Mutating a helical minibinder against a pseudouridine synthase

The target is an RluA family pseudouridine synthase from Gammaproteobacteria.

Target sequence: MISLSLDRFIHYLDDDLVVINKPAGMPSVPGKNPHFPHNLYHWLQNEMPPIYVVHRLDTNTSGLIVFARTRRAQSLISQQFQNRHINKTYFALVQGRPKQNYIEVHYPIASDWPRRPLQKLDWNTGKPCLTQLIVAENRENHTLVELHPITGRSHQLRIHCALLGLPIVGCELYATPDPGAFGRFIPPLQVSDKQLHLHAAKLEITQPTTAERLIFEATAEFMK

Starting binder sequence: SKEEEKEAFEKAQEDFTDEMTDLLRKMKESSDSDDREKIEKKMEKAFERFYKAVQKYEKALKQ

Backbone model:
Amino acid sequence: MISLSLDRFIHYLDDDLVVINKPAGMPSVPGKNPHFPHNLYHWLQNEMPPIYVVHRLDTNTSGLIVFARTRRAQSLISQQFQNRHINKTYFALVQGRPKQNYIEVHYPIASDWPRRPLQKLDWNTGKPCLTQLIVAENRENHTLVELHPITGRSHQLRIHCALLGLPIVGCELYATPDPGAFGRFIPPLQVSDKQLHLHAAKLEITQPTTAERLIFEATAEFMK
Amino acid sequence: SKEEEKEAFEKAQEDFTDEMTDLLRKMKESSDSDDREKIEKKMEKAFERFYKAVQKYEKALKQ
């Protein structure tokens, strides 16, 4: 039933949910452009229907993503996201070196609709958000950081790291502050060939039928 | 030298990170909108300073 290609990415499977270790470069869900039908949701829906979306990762973000396999599970898992009962841990390699080992970033994020899919920082019109950053390992010109998104706004981890002057290695959207518009960022002045170094490494959720607390972990090469 | 320009950029980046971290903490502790506007203006000026440092470093890399 499930192809060997898809089976390689399945991290966990039960009657209610499937956890995928998503590769960077694969969209989580369909985009606006019908020319790009290849995404994880459609792939799963073709191979093991039914599949229901409960959250997403950015296209270039790698790591753990969960889909529901029943409408009941979708509802119950979505409630866990809404009530912040799901714990997510990301790792990123950032350019730069903070002095502090723990930093909170709480600047609200709004869609920058003239420049979609970009986001902007806007205290007055943005949605509340919170990112906790913990230094995991200092390296020569980079720092490995553990990121805890308490909220889940679009591009939150990427733009919050950029606000700190610690852009995520390989980020093509949020690197240089825009001198003409506070709260906006522009791409790096020199385009990088590097993959985005942002990985959803740990996911803790409650199984909606058994109430068992499930913990999933997956590492990326840059974490080692 | 390029090494001197790299060190200058790294210092500017560290200063920006330290300043933004401090301003974000003060923003969290702020009690009214006038204080938040003042903090945001300081953030805006930090953005301008760091952008200039980025431009200077990028020019040095191209030489």

All structures and effects on binding described here are computational judgments of a predicted interface, not measurements.

The first candidate changes F to Y at position 9, in the binder's first helix, and predicted binding is greatly improved. Neither ring makes steady contact with the target. Farther along the helix, M27 replaces K28 against the target's H106, but the contacts do not explain so large a gain. Y9 is carried forward.

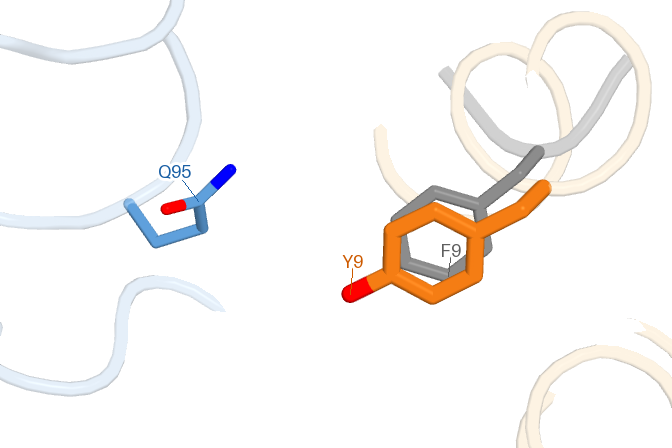
F to Y at position 9 near the target's Q95, with the old side chain in gray, the new one in orange and target residues in blue. Each close-up shows one of several predicted models, with close polar atoms joined by dashes; the text goes by what most predictions agree on, which may be fewer bonds.

Changing Q to R at position 13 is expected to help. Q13 forms hydrogen bonds to the backbone of the target's Q95 and G165. R13 keeps the bond to G165 and lies against Q95 and P167, so its longer side chain probably adds packing while still donating a hydrogen bond. The best design so far now has Y9 and R13.

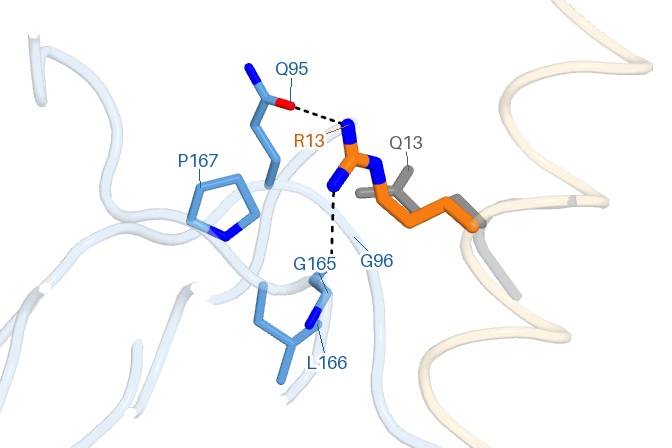
Q to R at position 13, with target residues Q95, G165 and P167.

The next candidate has four mutations in the second helix: E to L at position 44, F to I at 50, E to D at 58 and L to F at 61. Predicted binding is essentially unchanged. L44 adds the target's P179 to an existing contact with F182, while I50 only grazes P177 and D58 loses L189. F61 has no steady partner. Small gains and losses may cancel, and none of the mutations is kept.

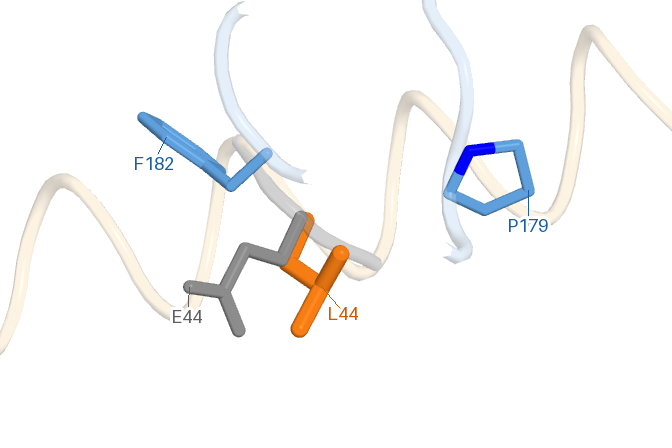
E to L at position 44, with target residues P179 and F182.

F to S at position 16 is strongly disfavored by the calculation. The F16 ring rests on the target's L164, G165 and P177, whereas the small, polar serine finds no lasting contact. The binder shifts, and its M20 and L24 both leave the target's L163. The ring appears to seat the first helix on this nonpolar patch, and it is retained.

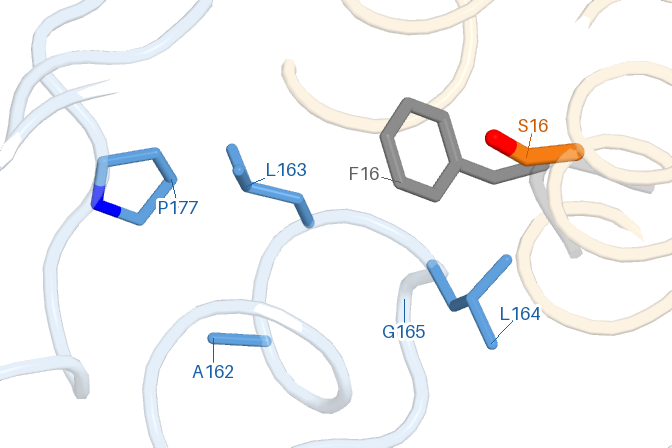
F to S at position 16, with target residues L164, G165 and P177.

Replacing T with L at position 17 is predicted to destabilize the complex severely. T17 fits among the target's P98, L164 and L166 and hydrogen-bonds to the L164 backbone. With leucine, the binder has no reliable placement. Leucine cannot make that bond and may be too large for the space, so T17 stays.

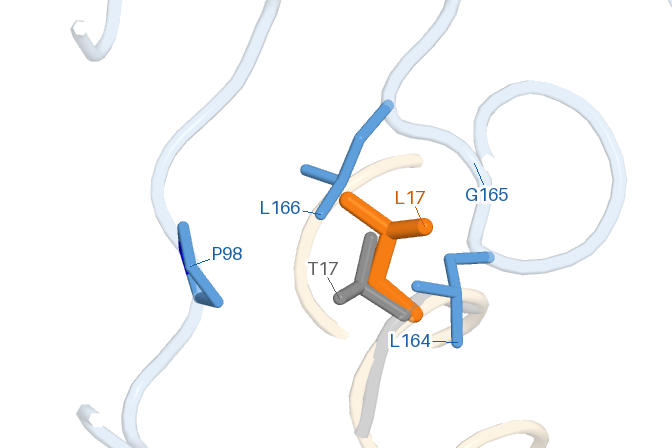
T to L at position 17, overlaid on the earlier pose, with target residues P98, L164 and L166.

With E to M at position 44, predicted binding stays about the same. Glutamate touches only the target's F182, while methionine stretches along the loop from P179 to F182. Extra nonpolar contact here evidently brings little benefit, and the mutation is not adopted.

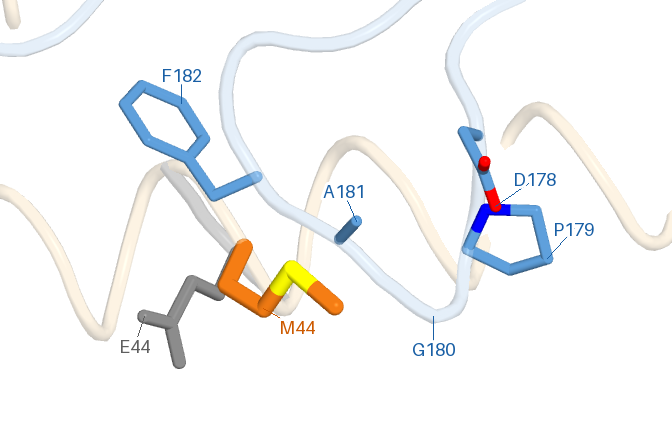
E to M at position 44, with the target loop from D178 to F182.

M to D at position 43 is expected to hurt considerably. M43, in the second helix, lies against the target's Y107 and F182. Aspartate keeps only F182, and the binder's F16 and M20 lose their contacts with P177 and L163, respectively. A short, charged group is probably a poor substitute for a flexible nonpolar chain beside these aromatic rings. M43 remains.

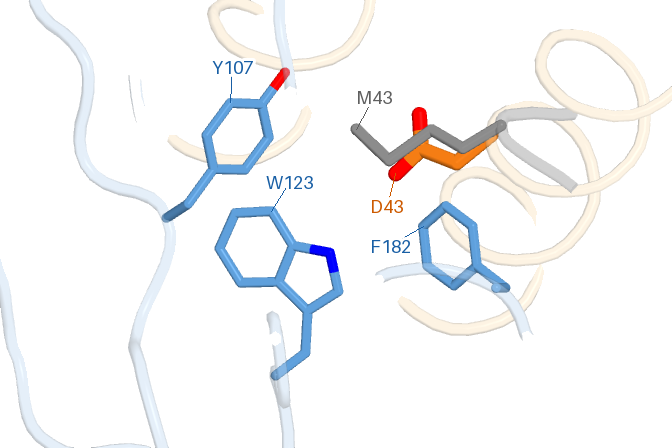
M to D at position 43, with target residues Y107, W123 and F182.

Another candidate combines R to S at position 13, L to R at 24, E to P at 44 and Y to F at 51. Predicted binding is sharply reduced, and the model cannot settle on a pose. Serine gives up the reach of R13, arginine puts a charge where L24 meets the target's V105, H106 and L163, and proline may distort the second helix. Any of these could contribute, and the whole set is dropped.

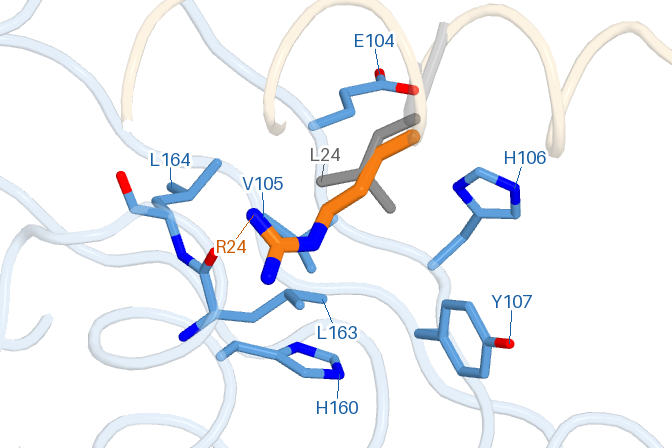
L to R at position 24, overlaid on the earlier pose, with target residues V105, H106 and L163.

On its own, Y to F at position 51 has no clear effect on predicted binding. Phenylalanine preserves the contacts with the target's P179 and I186 and adds T176. The hydroxyl thus seems dispensable, and its removal is unlikely to account for the preceding result. The best design so far keeps Y51.

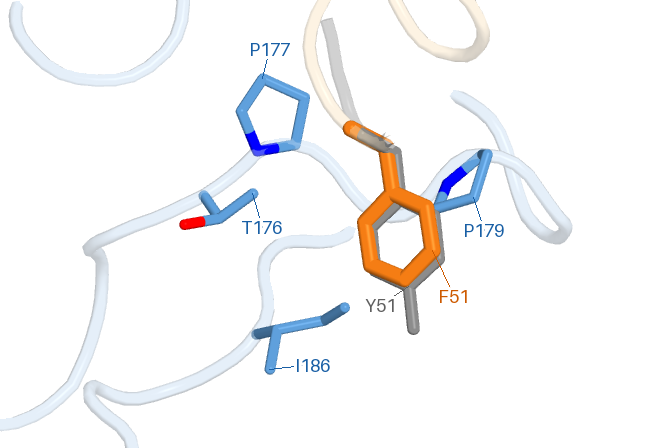
Y to F at position 51, with target residues T176, P179 and I186.

The calculation is indifferent to E to D at position 44. The shorter acid only brushes the target's F182, which the binder's F16 and M20 now touch as other contacts rearrange. Since methionine is also neutral here, position 44 appears to contribute little. E44 is left in place.

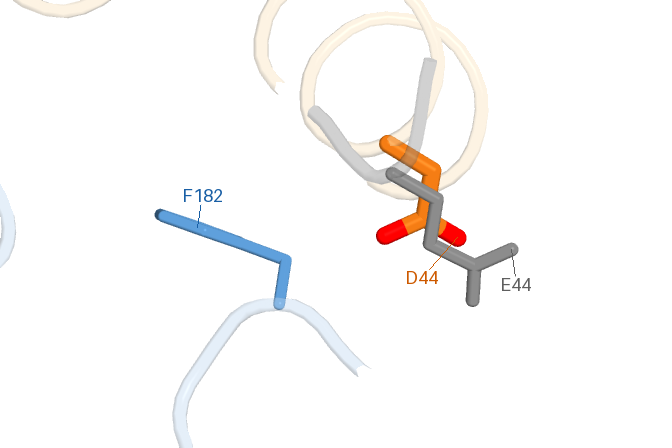
E to D at position 44, with target residue F182.

The next candidate changes T to I at position 17, T to V at 21, E to F at 40 and K to Q at 62. It is strongly disfavored by the calculation, and no dependable pose emerges. Isoleucine, like leucine, may crowd the target's P98, L164 and L166. However, F40 also cannot make the hydrogen bond from E40 to the target's Y107, and V21 alters a residue resting on I103. Position 62 had no steady contact to lose. The causes cannot be separated, and nothing is carried forward.

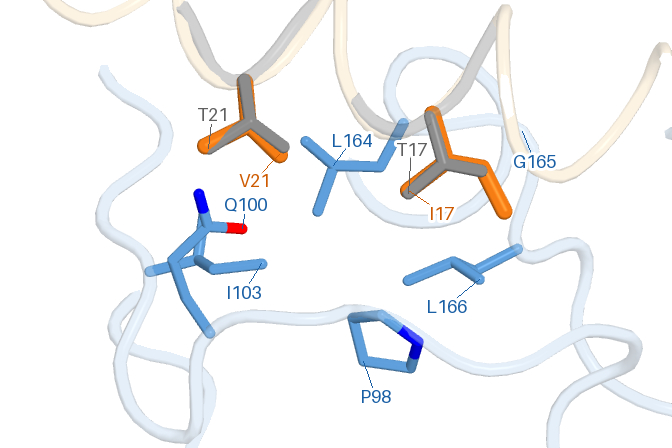
T to I at position 17 and T to V at 21, overlaid on the earlier pose, with target residues P98, I103, L164 and L166.

F to K at position 47 greatly reduces predicted binding. F47 sits among the target's L163, P177, F182 and F185, a hydrophobic cluster well suited to an aromatic ring. With lysine, the binder adopts a different pose in which position 47 meets R84 and I150. Burying a charge in the original site is probably too costly, and F47 is retained.

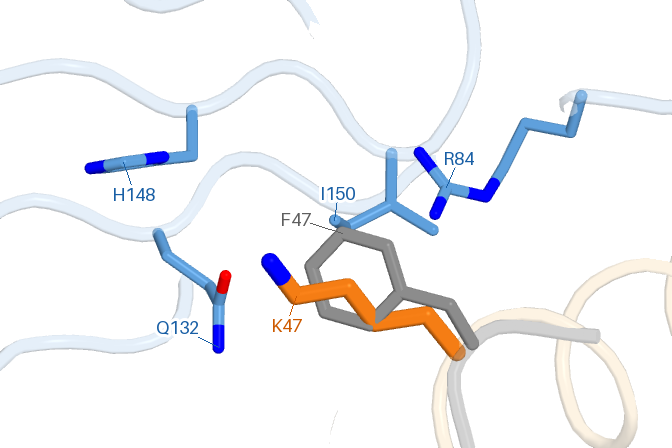
F to K at position 47, with the old binder overlaid on the new pose, near target residues R84 and I150.

Together, T to L at position 21, M to L at 43, E to L at 58 and L to Y at 61 are expected to hurt. L21 gains the target's L164 and L58 gains Q190, which Y61 only skims. Meanwhile L43 loses Y107, the binder's E40 loses its hydrogen bond to that tyrosine, and T17 separates from P98. The added nonpolar contacts apparently fail to offset the disturbed fit, though no single mutation can be blamed. The set is discarded.

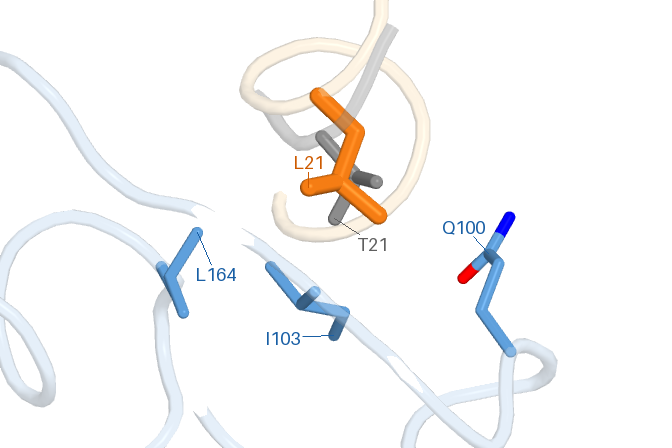
T to L at position 21, with target residues Q100, I103 and L164.

L to S at position 24 is predicted to destabilize the complex. Leucine covers the target's V105, H106 and L163. Serine instead hydrogen-bonds to the H106 backbone and makes a backbone hydrogen bond to Y107, while the salt bridge from the binder's K28 to the target's E104 disappears. The new polar bonds seem not to repay the lost packing and charge pairing, so L24 stays.

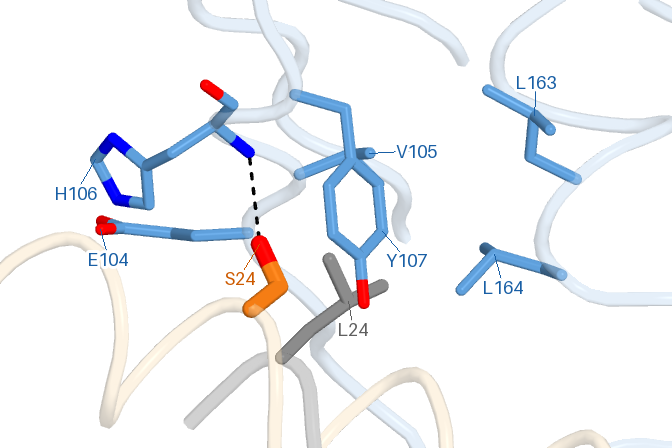
L to S at position 24, with target residues V105, H106, Y107 and L163.

A further candidate changes F to M at position 16, M to E at 43, F to Y at 50 and K to R at 62, and predicted binding is reduced. M16 only grazes the target stretch from A162 to G165, and R13 loses its bond to the G165 backbone. E43 trades the target's Y107 for a hydrogen bond and packing with W123. Y50 still meets P177, and R62 has no steady partner. The changes at 16 and 43 are the likeliest causes, but neither is isolated, and none of the four is kept.

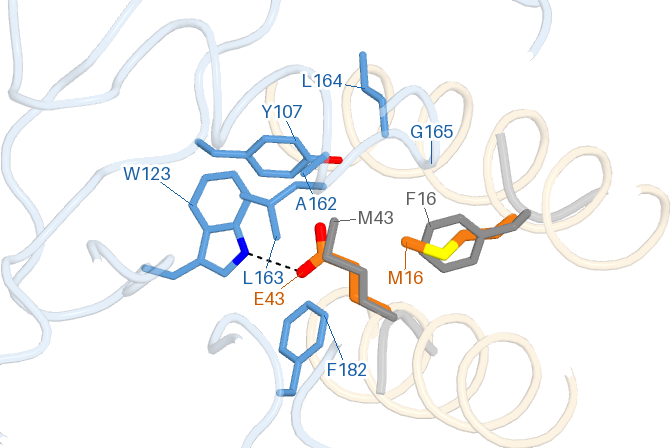
F to M at position 16 and M to E at 43, with target residues Y107, W123, L164, G165 and F182.

L to Y at position 24 is expected to hurt badly, leaving the binder without a well-defined pose. The long, rigid ring may not fit where leucine meets the target's V105, H106 and L163. Taken with the serine result, this suggests a need for a nonpolar side chain of moderate size. L24 is again retained.

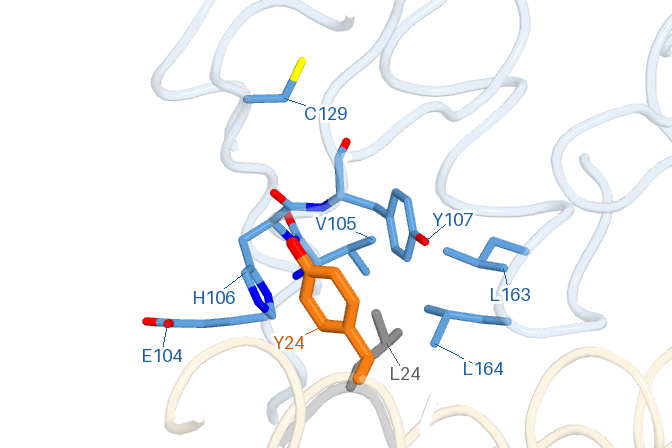
L to Y at position 24, overlaid on the earlier pose, with target residues V105, H106, Y107 and L163.

The next candidate changes Y back to F at position 9, T to V at 17, Y to A at 51 and Q to K at 55. The combination is favored by the calculation. V17 gives up the hydrogen bond to the target's L164 but nestles against P98, G165 and L166. Valine is close to threonine in size, which suggests that bulk, more than the lost bond, was the trouble with leucine. A51 touches the target's P177 and P179, while F9 and K55 make no steady contact. The salt bridge to the target's K99 passes from D18 to D22, and E40 no longer bonds to Y107. No one mutation can be credited, and all four enter the best design so far.

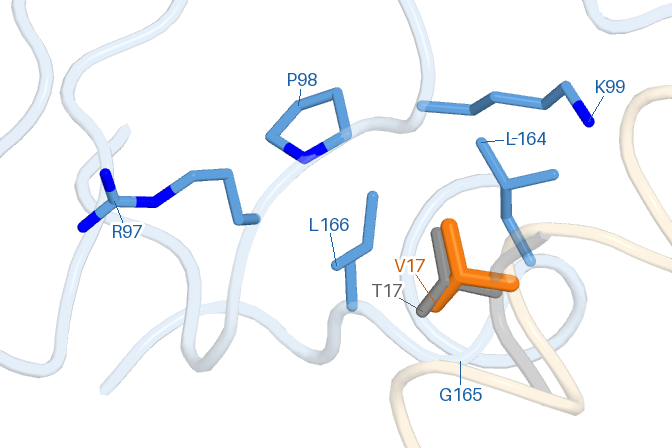
T to V at position 17, with target residues P98, G165 and L166.

D to E at position 18 leaves predicted binding about where it was. Either acid lies against the target's K99, but with glutamate the binder's T21 loses its contact with that lysine and D22 loses its salt bridge. The longer side chain offers no evident advantage, so D18 is kept.

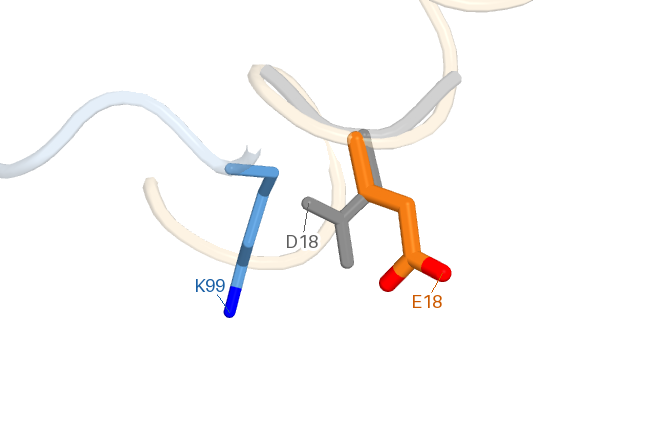
D to E at position 18, with target residue K99.

The best design overall carries R13, V17, A51 and K55, with position 9 back to its original F. It has a confidently modelled interface, and its predicted binding is far better than that of the starting binder.

Final binder sequence: SKEEEKEAFEKAREDFVDEMTDLLRKMKESSDSDDREKIEKKMEKAFERFAKAVKKYEKALKQ

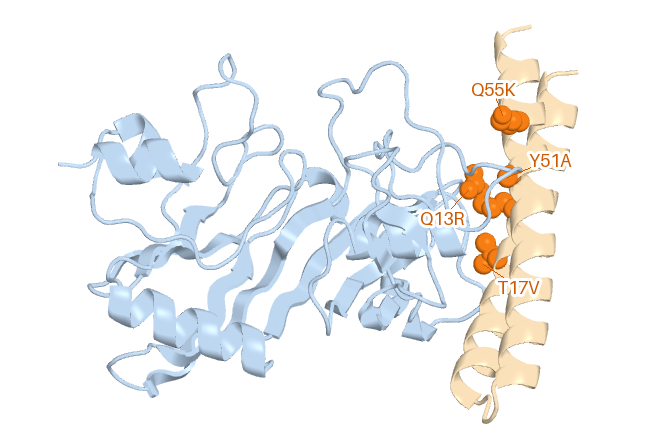
The final complex, with the target in pale blue, the binder in pale orange and the side chains that differ from the start as orange spheres.

Against this target, the predictions favor a nonpolar core shared between the binder's two helices. Aromatic rings suit position 16, against the target's L164 and G165, and position 47, against P177 and F182. Position 24 favors leucine beside the target's V105 and H106, and position 43 favors methionine among Y107, W123 and F182. Position 17 appears to need a compact residue, threonine or valine, next to the target's P98 and L166. Around this core, arginine at position 13 is favored for reaching the target's Q95 and the G165 backbone, and the best design pairs D22 with the target's K99 and K28 with its E104. Position 44 accepts acidic or nonpolar side chains, position 18 accepts either acid, and position 51 does not seem to need its ring.

The calculations disfavor serine at 16 or 24, charged replacements at 43 or 47, and added bulk at 17 or 24. They reward side chains that match the size and polarity of the core sites, while extra contacts at the rim bring little predicted gain by themselves.